# Editing a minibinder against a regulator of polyketide synthase expression

The target is a regulator of polyketide synthase expression from Mycolicibacterium chitae, possibly a single domain of it.

Target sequence: MLGPLALDSPEAERLRSTLRAYYACGGSKVAASSTLLVHEKTVAYRLRQASRQLGVSIDDHRVDTEAALSVLSVMR

Starting minibinder: SAAAEKARAALEAAKKGDIKAQAKATVELILILKSKGSPAVDLFPGPIRKLKDGPKADLYKEIIKLFKKTDPDYAKVLEQ

Co-folded model of the target and the binder:
Amino acid sequence: MLGPLALDSPEAERLRSTLRAYYACGGSKVAASSTLLVHEKTVAYRLRQASRQLGVSIDDHRVDTEAALSVLSVMR
Amino acid sequence: SAAAEKARAALEAAKKGDIKAQAKATVELILILKSKGSPAVDLFPGPIRKLKDGPKADLYKEIIKLFKKTDPDYAKVLEQ
Repeated sequence: MLGPLALDSPEAERLRSTLRAYYACGGSKVAASSTLLVHEKTVAYRLRQASRQLGVSIDDHRVDTEAALSVLSVMR
Repeated sequence: SAAAEKARAALEAAKKGDIKAQAKATVELILILKSKGSPAVDLFPGPIRKLKDGPKADLYKEIIKLFKKTDPDYAKVLEQ
């Protein structure tokens, strides 16, 4: 069960958006923080939460996870 | 990759409002993820079930229709 990462909530949207930005920036927390206009430690916290929800490292299944998140972003 | 291509197709279809194309690309992505045992597949059942009760119920219907042809057991999981 992926828990809150798949939910239709503001918290889940922040995690998904952060993860999408992270992937779009080639796995750079610094670049993602600039894109999202938040501190790097906020990005790090959100990525840690996303990893917990996925049950795996966010870098191990990056292409698949990025593809899934993109499709979910247009389903709502 | 094949997964990335399907995600791109789903995004393009959504921009056009093409519900059938969006459903097709979404189903194809999920089938790819299932075939390789990817944990990313688990992101989909909740959001898909929620479509039934919202403004995108037509997308839900198309997704279910396609899974009934390709993976009927999974269609049952989604229909709850």

All structures and effects on binding described here are predictions, presumably reasonable ones, and none was measured.

## Helix 3 and the target's leucines

Trial 1 made the edit D42M in the binder's helix 3, which was predicted to improve binding. Asp42 had touched only the target's Leu2, whereas Met42 lay against Gln53 and Leu54, and the binder's Gly46 gained a backbone hydrogen bond to the target's Ala6. A flexible, nonpolar chain probably suited this surface better than a carboxylate. The variant became the template, the best design so far and the basis for further edits.

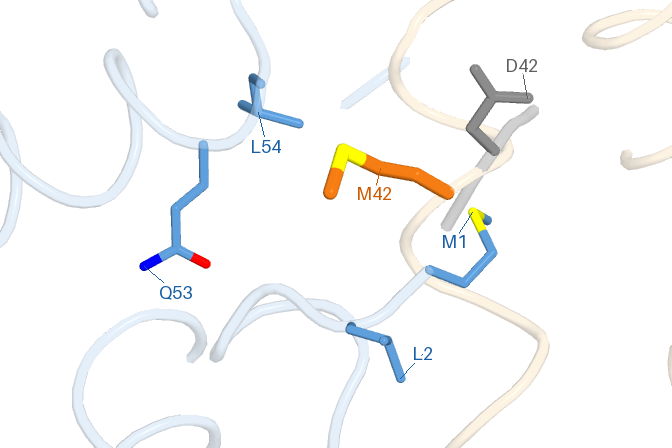
D42M near the target's Leu2, Gln53 and Leu54, with the old side chain gray, the new one orange and target residues blue. Here and below, any dashes link polar atoms that lie close in one sampled model; the discussion ignores those that don't recur across predictions.

In trial 2, L29A/L43M was predicted to be advantageous. Shortening Leu29 in helix 2 gave up contact with the target's Ala67 and most of that with Val71. Met43 kept the target's Leu5 and Leu69 and exchanged Leu54 for Arg16, while neighboring Met42 added Leu5 and Ala6. This trial alone could not divide the credit, and both edits entered the template.

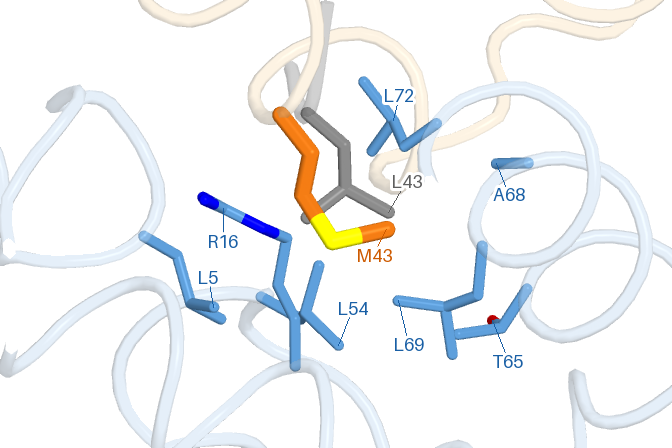
L43M among the target's Leu5, Arg16, Leu54 and Leu69.

Trial 3 reversed one of them with M43L, and was predicted to weaken binding. Leucine kept the target's Leu5 but lost Arg16 and Leu69, and the binder's Phe44 left the target's Met75. With Ala29 in place, methionine was thus preferred, perhaps because its unbranched chain reached farther. Met43 stayed.

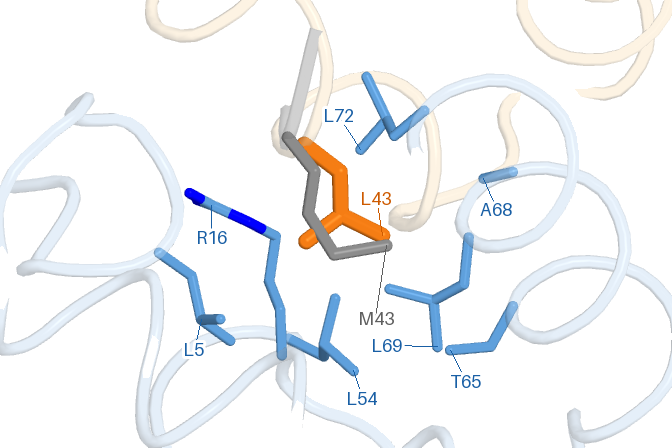
M43L beside the target's Leu5, Arg16 and Leu69.

G46V, also in helix 3, was predicted in trial 4 to be severely damaging. Gly46 had just grazed the target's Ala6, Leu7 and Asp8. Valine rested on Leu7, but the binder's Met42 lost Leu5 and Ala6. A branched side chain may have prevented the close approach that glycine allowed, and the edit was dropped.

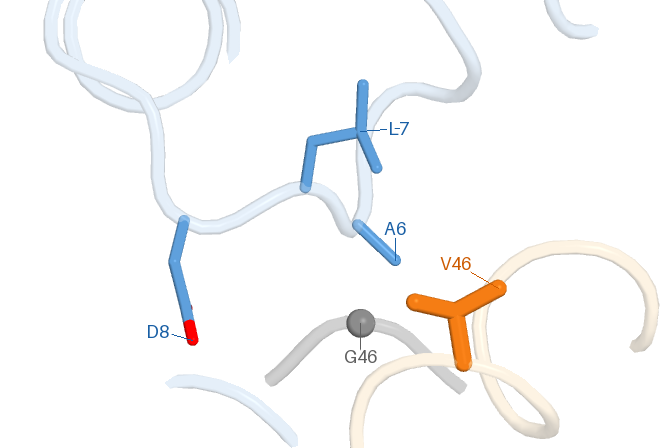
G46V facing the target's Ala6, Leu7 and Asp8.

## Helix 1, the Ser38 loop and the middle of helix 3

Trial 5 introduced L11M in helix 1, an edit predicted to be harmless but of no benefit. Methionine met the target's Ser70 and Val74 just as leucine had, suggesting that either medium-sized nonpolar chain would serve. The template kept Leu11.

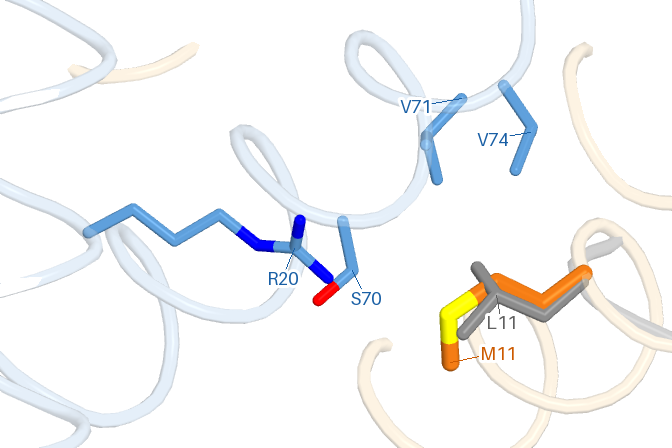
L11M next to the target's Ser70 and Val74.

In trial 6, S38R was predicted to impair binding greatly. Ser38, in the loop before helix 3, had sat at the edge of the target's Asp64. Although arginine can pair with aspartate, no reliable binding arrangement emerged. The loop possibly lacked room for it, and serine remained.

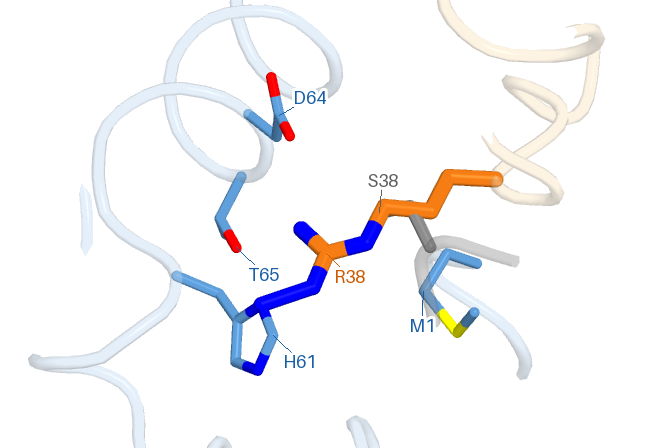
S38R near the target's His61, Asp64 and Thr65.

The paired edits of trial 7, M42F/M43F, were predicted to destabilize the complex markedly. Phe43 added the target's Leu19, Leu54 and Thr65 to methionine's partners, but Phe42 abandoned Leu5, Ala6, Gln53 and Leu54 for Leu2. Two rigid rings may not have fitted side by side, though neither could be blamed individually. Both methionines were retained.

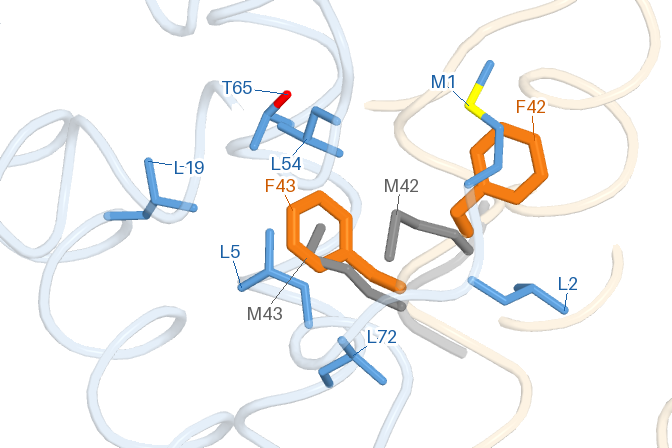
M42F/M43F among the target's Leu2, Leu5, Leu19 and Leu54.

For F44M in trial 8, the prediction was that it would be tolerated, leaving binding about the same. Phe44 had covered the target's Ala68, Val71, Leu72 and Met75, while methionine held only Ala68 and Leu72. Nonpolar character seemed to matter more than the ring itself. With nothing gained, Phe44 stayed.

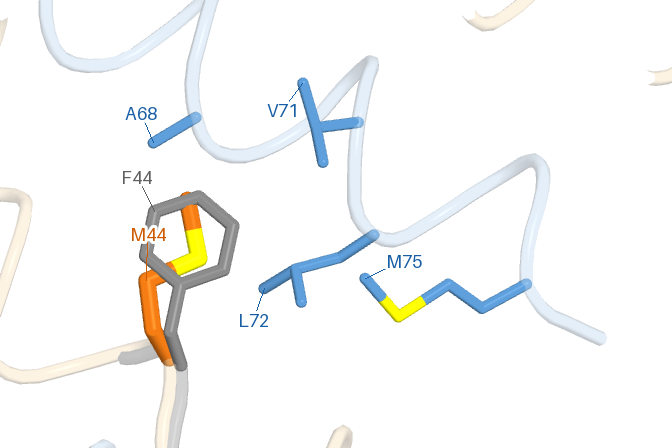
F44M against the target's Ala68, Val71, Leu72 and Met75.

Trial 9 combined L11F/M43I and was predicted to be harmful. Phe11 kept the target's Val74 but lost Ser70. Ile43 traded Arg16 for Ala68 and Leu72, while its binder neighbors slipped, Met42 from Leu5 and Ala6 and Phe44 from Met75. Branching at position 43 may again have fitted poorly, but Phe11 could also have contributed. Neither edit was kept.

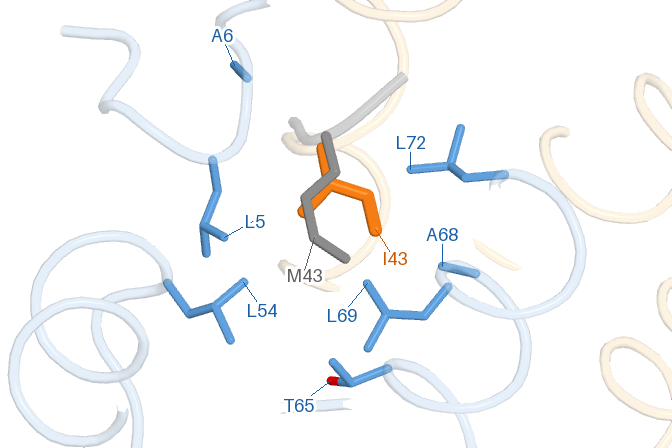
M43I beside the target's Leu5, Ala68, Leu69 and Leu72.

S38T, in trial 10, was predicted to weaken binding sharply. Threonine preserves serine's hydroxyl and adds only a methyl group, yet the light contact with the target's Asp64 gave way to a complex that could not be modelled with confidence. No contacts were available to explain this, though a cramped loop would fit the result. The edit was discarded.

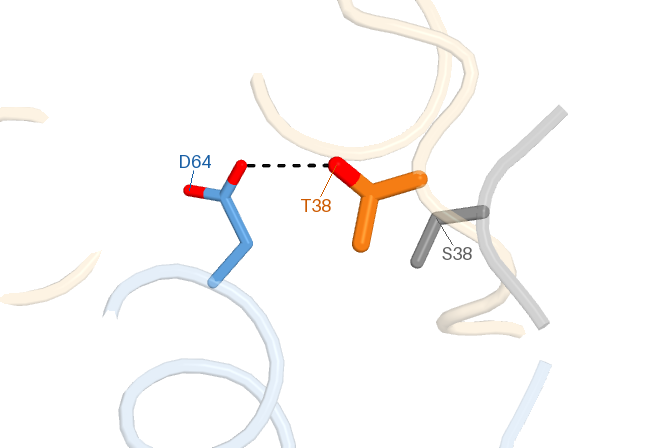
S38T near the target's Asp64.

Trial 11 tested M42Y, which was predicted to be very damaging. Where methionine had spanned the target's Leu5, Ala6, Gln53 and Leu54, tyrosine only brushed Ala6. The binder's Lys50 also lost its salt bridge to the target's Asp8. The stiff ring apparently could not follow the same surface, so Met42 remained.

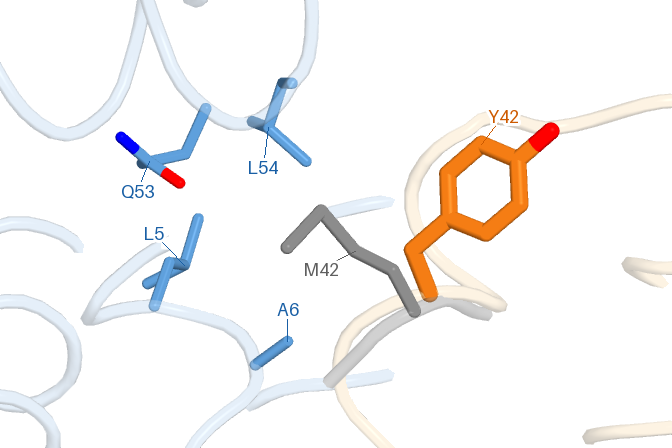
M42Y near the target's Leu5, Ala6, Gln53 and Leu54.

## Around the target's Asp64 and Leu54

In trial 12, A3Q near the start of helix 1 was predicted to strengthen binding. Alanine had scarcely reached the target's Asp64 and Ala67. Glutamine lay against Val63 and Ala67 and hydrogen-bonded to Asp64, which also regained contacts with the binder's Ser38 and Ala40. Its length and amide tip probably suited this mixed surface, even though Met43 let go of the target's Arg16. This variant became the template.

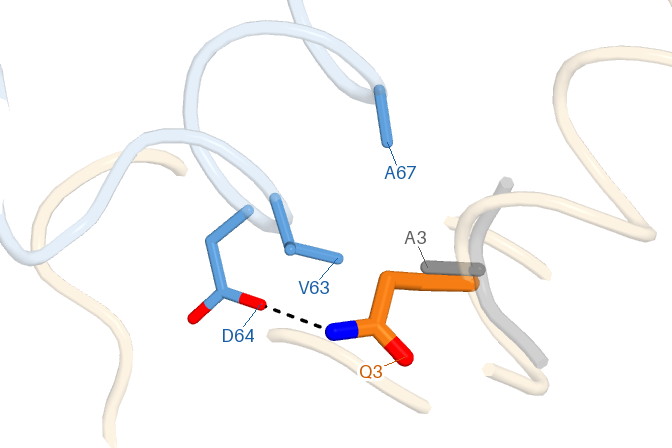
A3Q beside the target's Val63, Asp64 and Ala67.

The M42E edit of trial 13 was predicted to impair binding severely. Glutamate lost all of methionine's partners and touched only the target's Leu2, and the salt bridge from the binder's Lys50 to Asp8 disappeared. Since the two side chains are similar in length, charge was the likely difficulty. The template was unchanged.

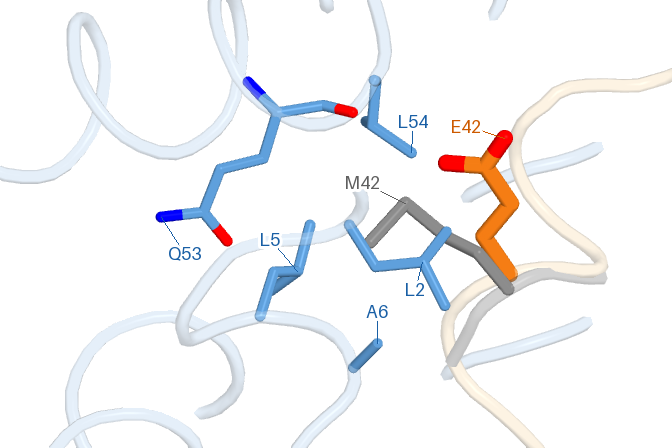
M42E near the target's Leu2, Leu5, Ala6 and Leu54.

Trial 14 placed L33Y in helix 2 and was predicted to destabilize the complex greatly. Leucine had rested on the target's Asp64. Tyrosine added Ala67 and Ala68 and hydrogen-bonded to the backbone of Asp64 and Ala68, but in the binder's helix 1, Gln3 lost Val63 and Ala67 and Leu11 lost Ser70. The ring may have made its contacts by displacing that helix, and Leu33 was kept.

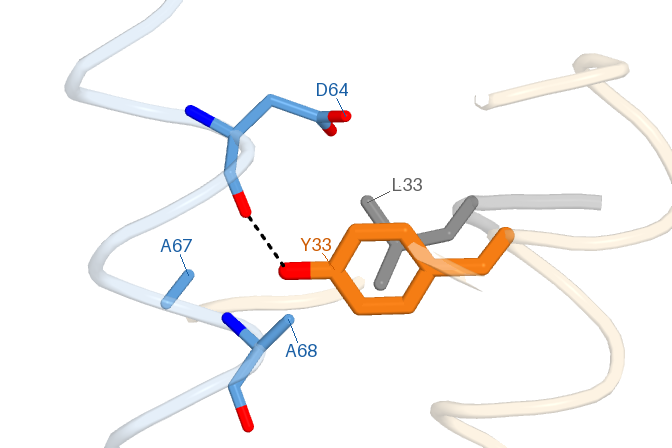
L33Y against the target's Asp64, Ala67 and Ala68.

S38E was predicted in trial 15 to be highly harmful. Serine's hydrogen bond to the target's Asp64 vanished, and glutamate bonded to the backbone of Met1 instead, while the binder's Gln3, Ala7 and Ala14 each lost a contact. Repulsion from Asp64 was plausible, but limited space would better account for arginine and threonine faring badly too. Ser38 stayed.

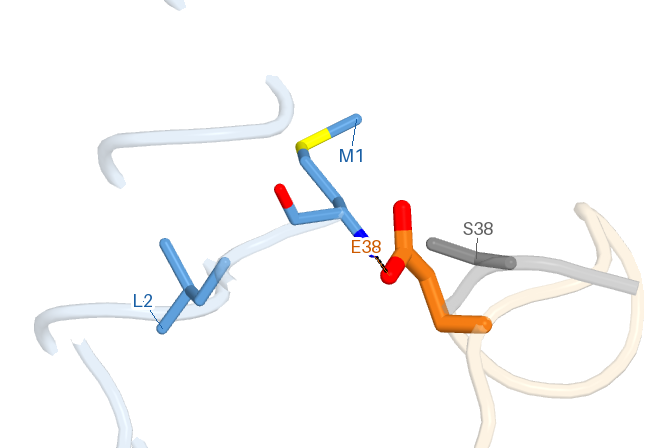
S38E near the target's Met1 and Leu2, with the old binder laid onto the new pose.

## The nonpolar faces of helices 1 and 3

Trial 16 made the edit F44R, predicted to weaken binding drastically. Phenylalanine had lain on the target's Ala68, Val71, Leu72 and Met75, but with arginine the binder found no dependable placement. A patch that accepted methionine presumably offered nothing to compensate a buried charge. The edit was not adopted.

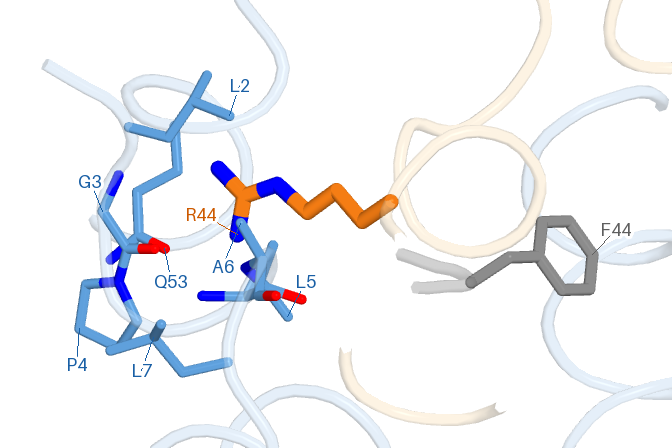
F44R laid onto the earlier design's pose, near the target's Leu2, Leu5, Ala6 and Gln53.

In trial 17, A7V/L59I was predicted to be strongly damaging. Ala7 had sat against the target's Ala67, whereas valine only skimmed Ala67, Ser70 and Val71, and the binder's Gln3 lost its hydrogen bond to Asp64. In helix 4, Ile59 failed to hold leucine's contact with the target's Met75. Both new residues branch close to the backbone, which can be awkward in helices, but their effects were not separated. Both were dropped.

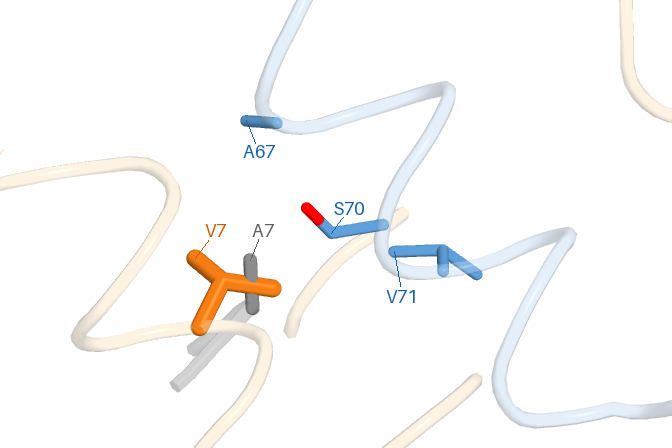
A7V facing the target's Ala67, Ser70 and Val71.

Trial 18 restored the original aspartate with M42D, and was predicted to impair binding substantially. Methionine's packing on the target's Leu5, Ala6, Gln53 and Leu54 shrank to glancing contact with Leu2 and Ala6. As with glutamate, a carboxylate seemed ill suited to this largely nonpolar site, and Met42 was retained.

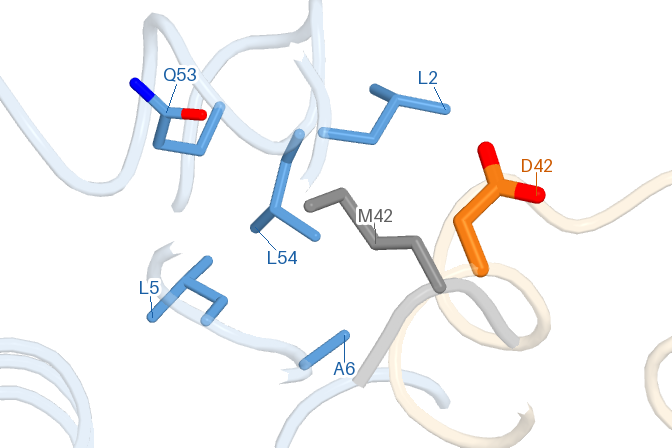
M42D near the target's Leu2, Leu5, Ala6 and Leu54.

## What the target wants from a binder

The best design was the template from trial 12, carrying A3Q/L29A/D42M/L43M. It was predicted to bind far better than the starting design, through a confidently modelled interface.

Final sequence: SAQAEKARAALEAAKKGDIKAQAKATVEAILILKSKGSPAVMMFPGPIRKLKDGPKADLYKEIIKLFKKTDPDYAKVLEQ

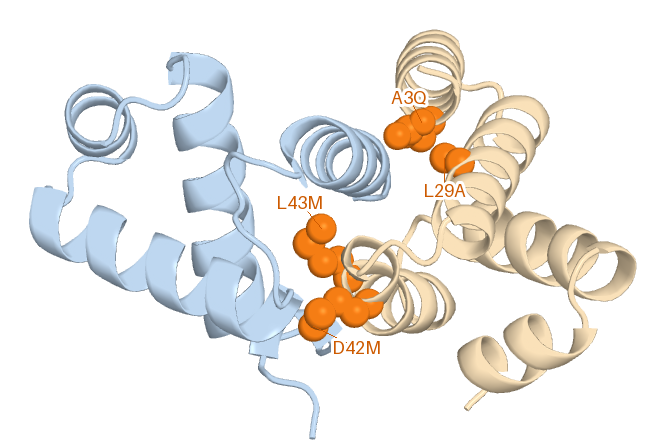
The final complex, with the target pale blue, the binder pale orange and side chains that differ from the start as orange spheres.

The predictions favored flexible, nonpolar side chains in the binder's helix 3: Met42 across the target's Leu5, Ala6, Gln53 and Leu54, and Met43 against Leu5 and Leu69. Position 44 accepted phenylalanine or methionine over Ala68 and Leu72, and position 11 leucine or methionine against Ser70 and Val74. Around the target's Asp64, the favored arrangement combined hydrogen bonds from the binder's Gln3 and Ser38 with packing by Leu33 and a salt bridge from Lys36, which was never varied. Ala29 was carried along without proof of a benefit of its own.

The predictions argued against acidic residues or tyrosine at binder position 42, leucine at 43 alongside Ala29, and arginine at 44. They also disfavored every enlargement tried at Ser38, Gly46 and Leu33. Extra contacts were not enough in themselves, since larger side chains that gained them often did so while other binder residues lost theirs.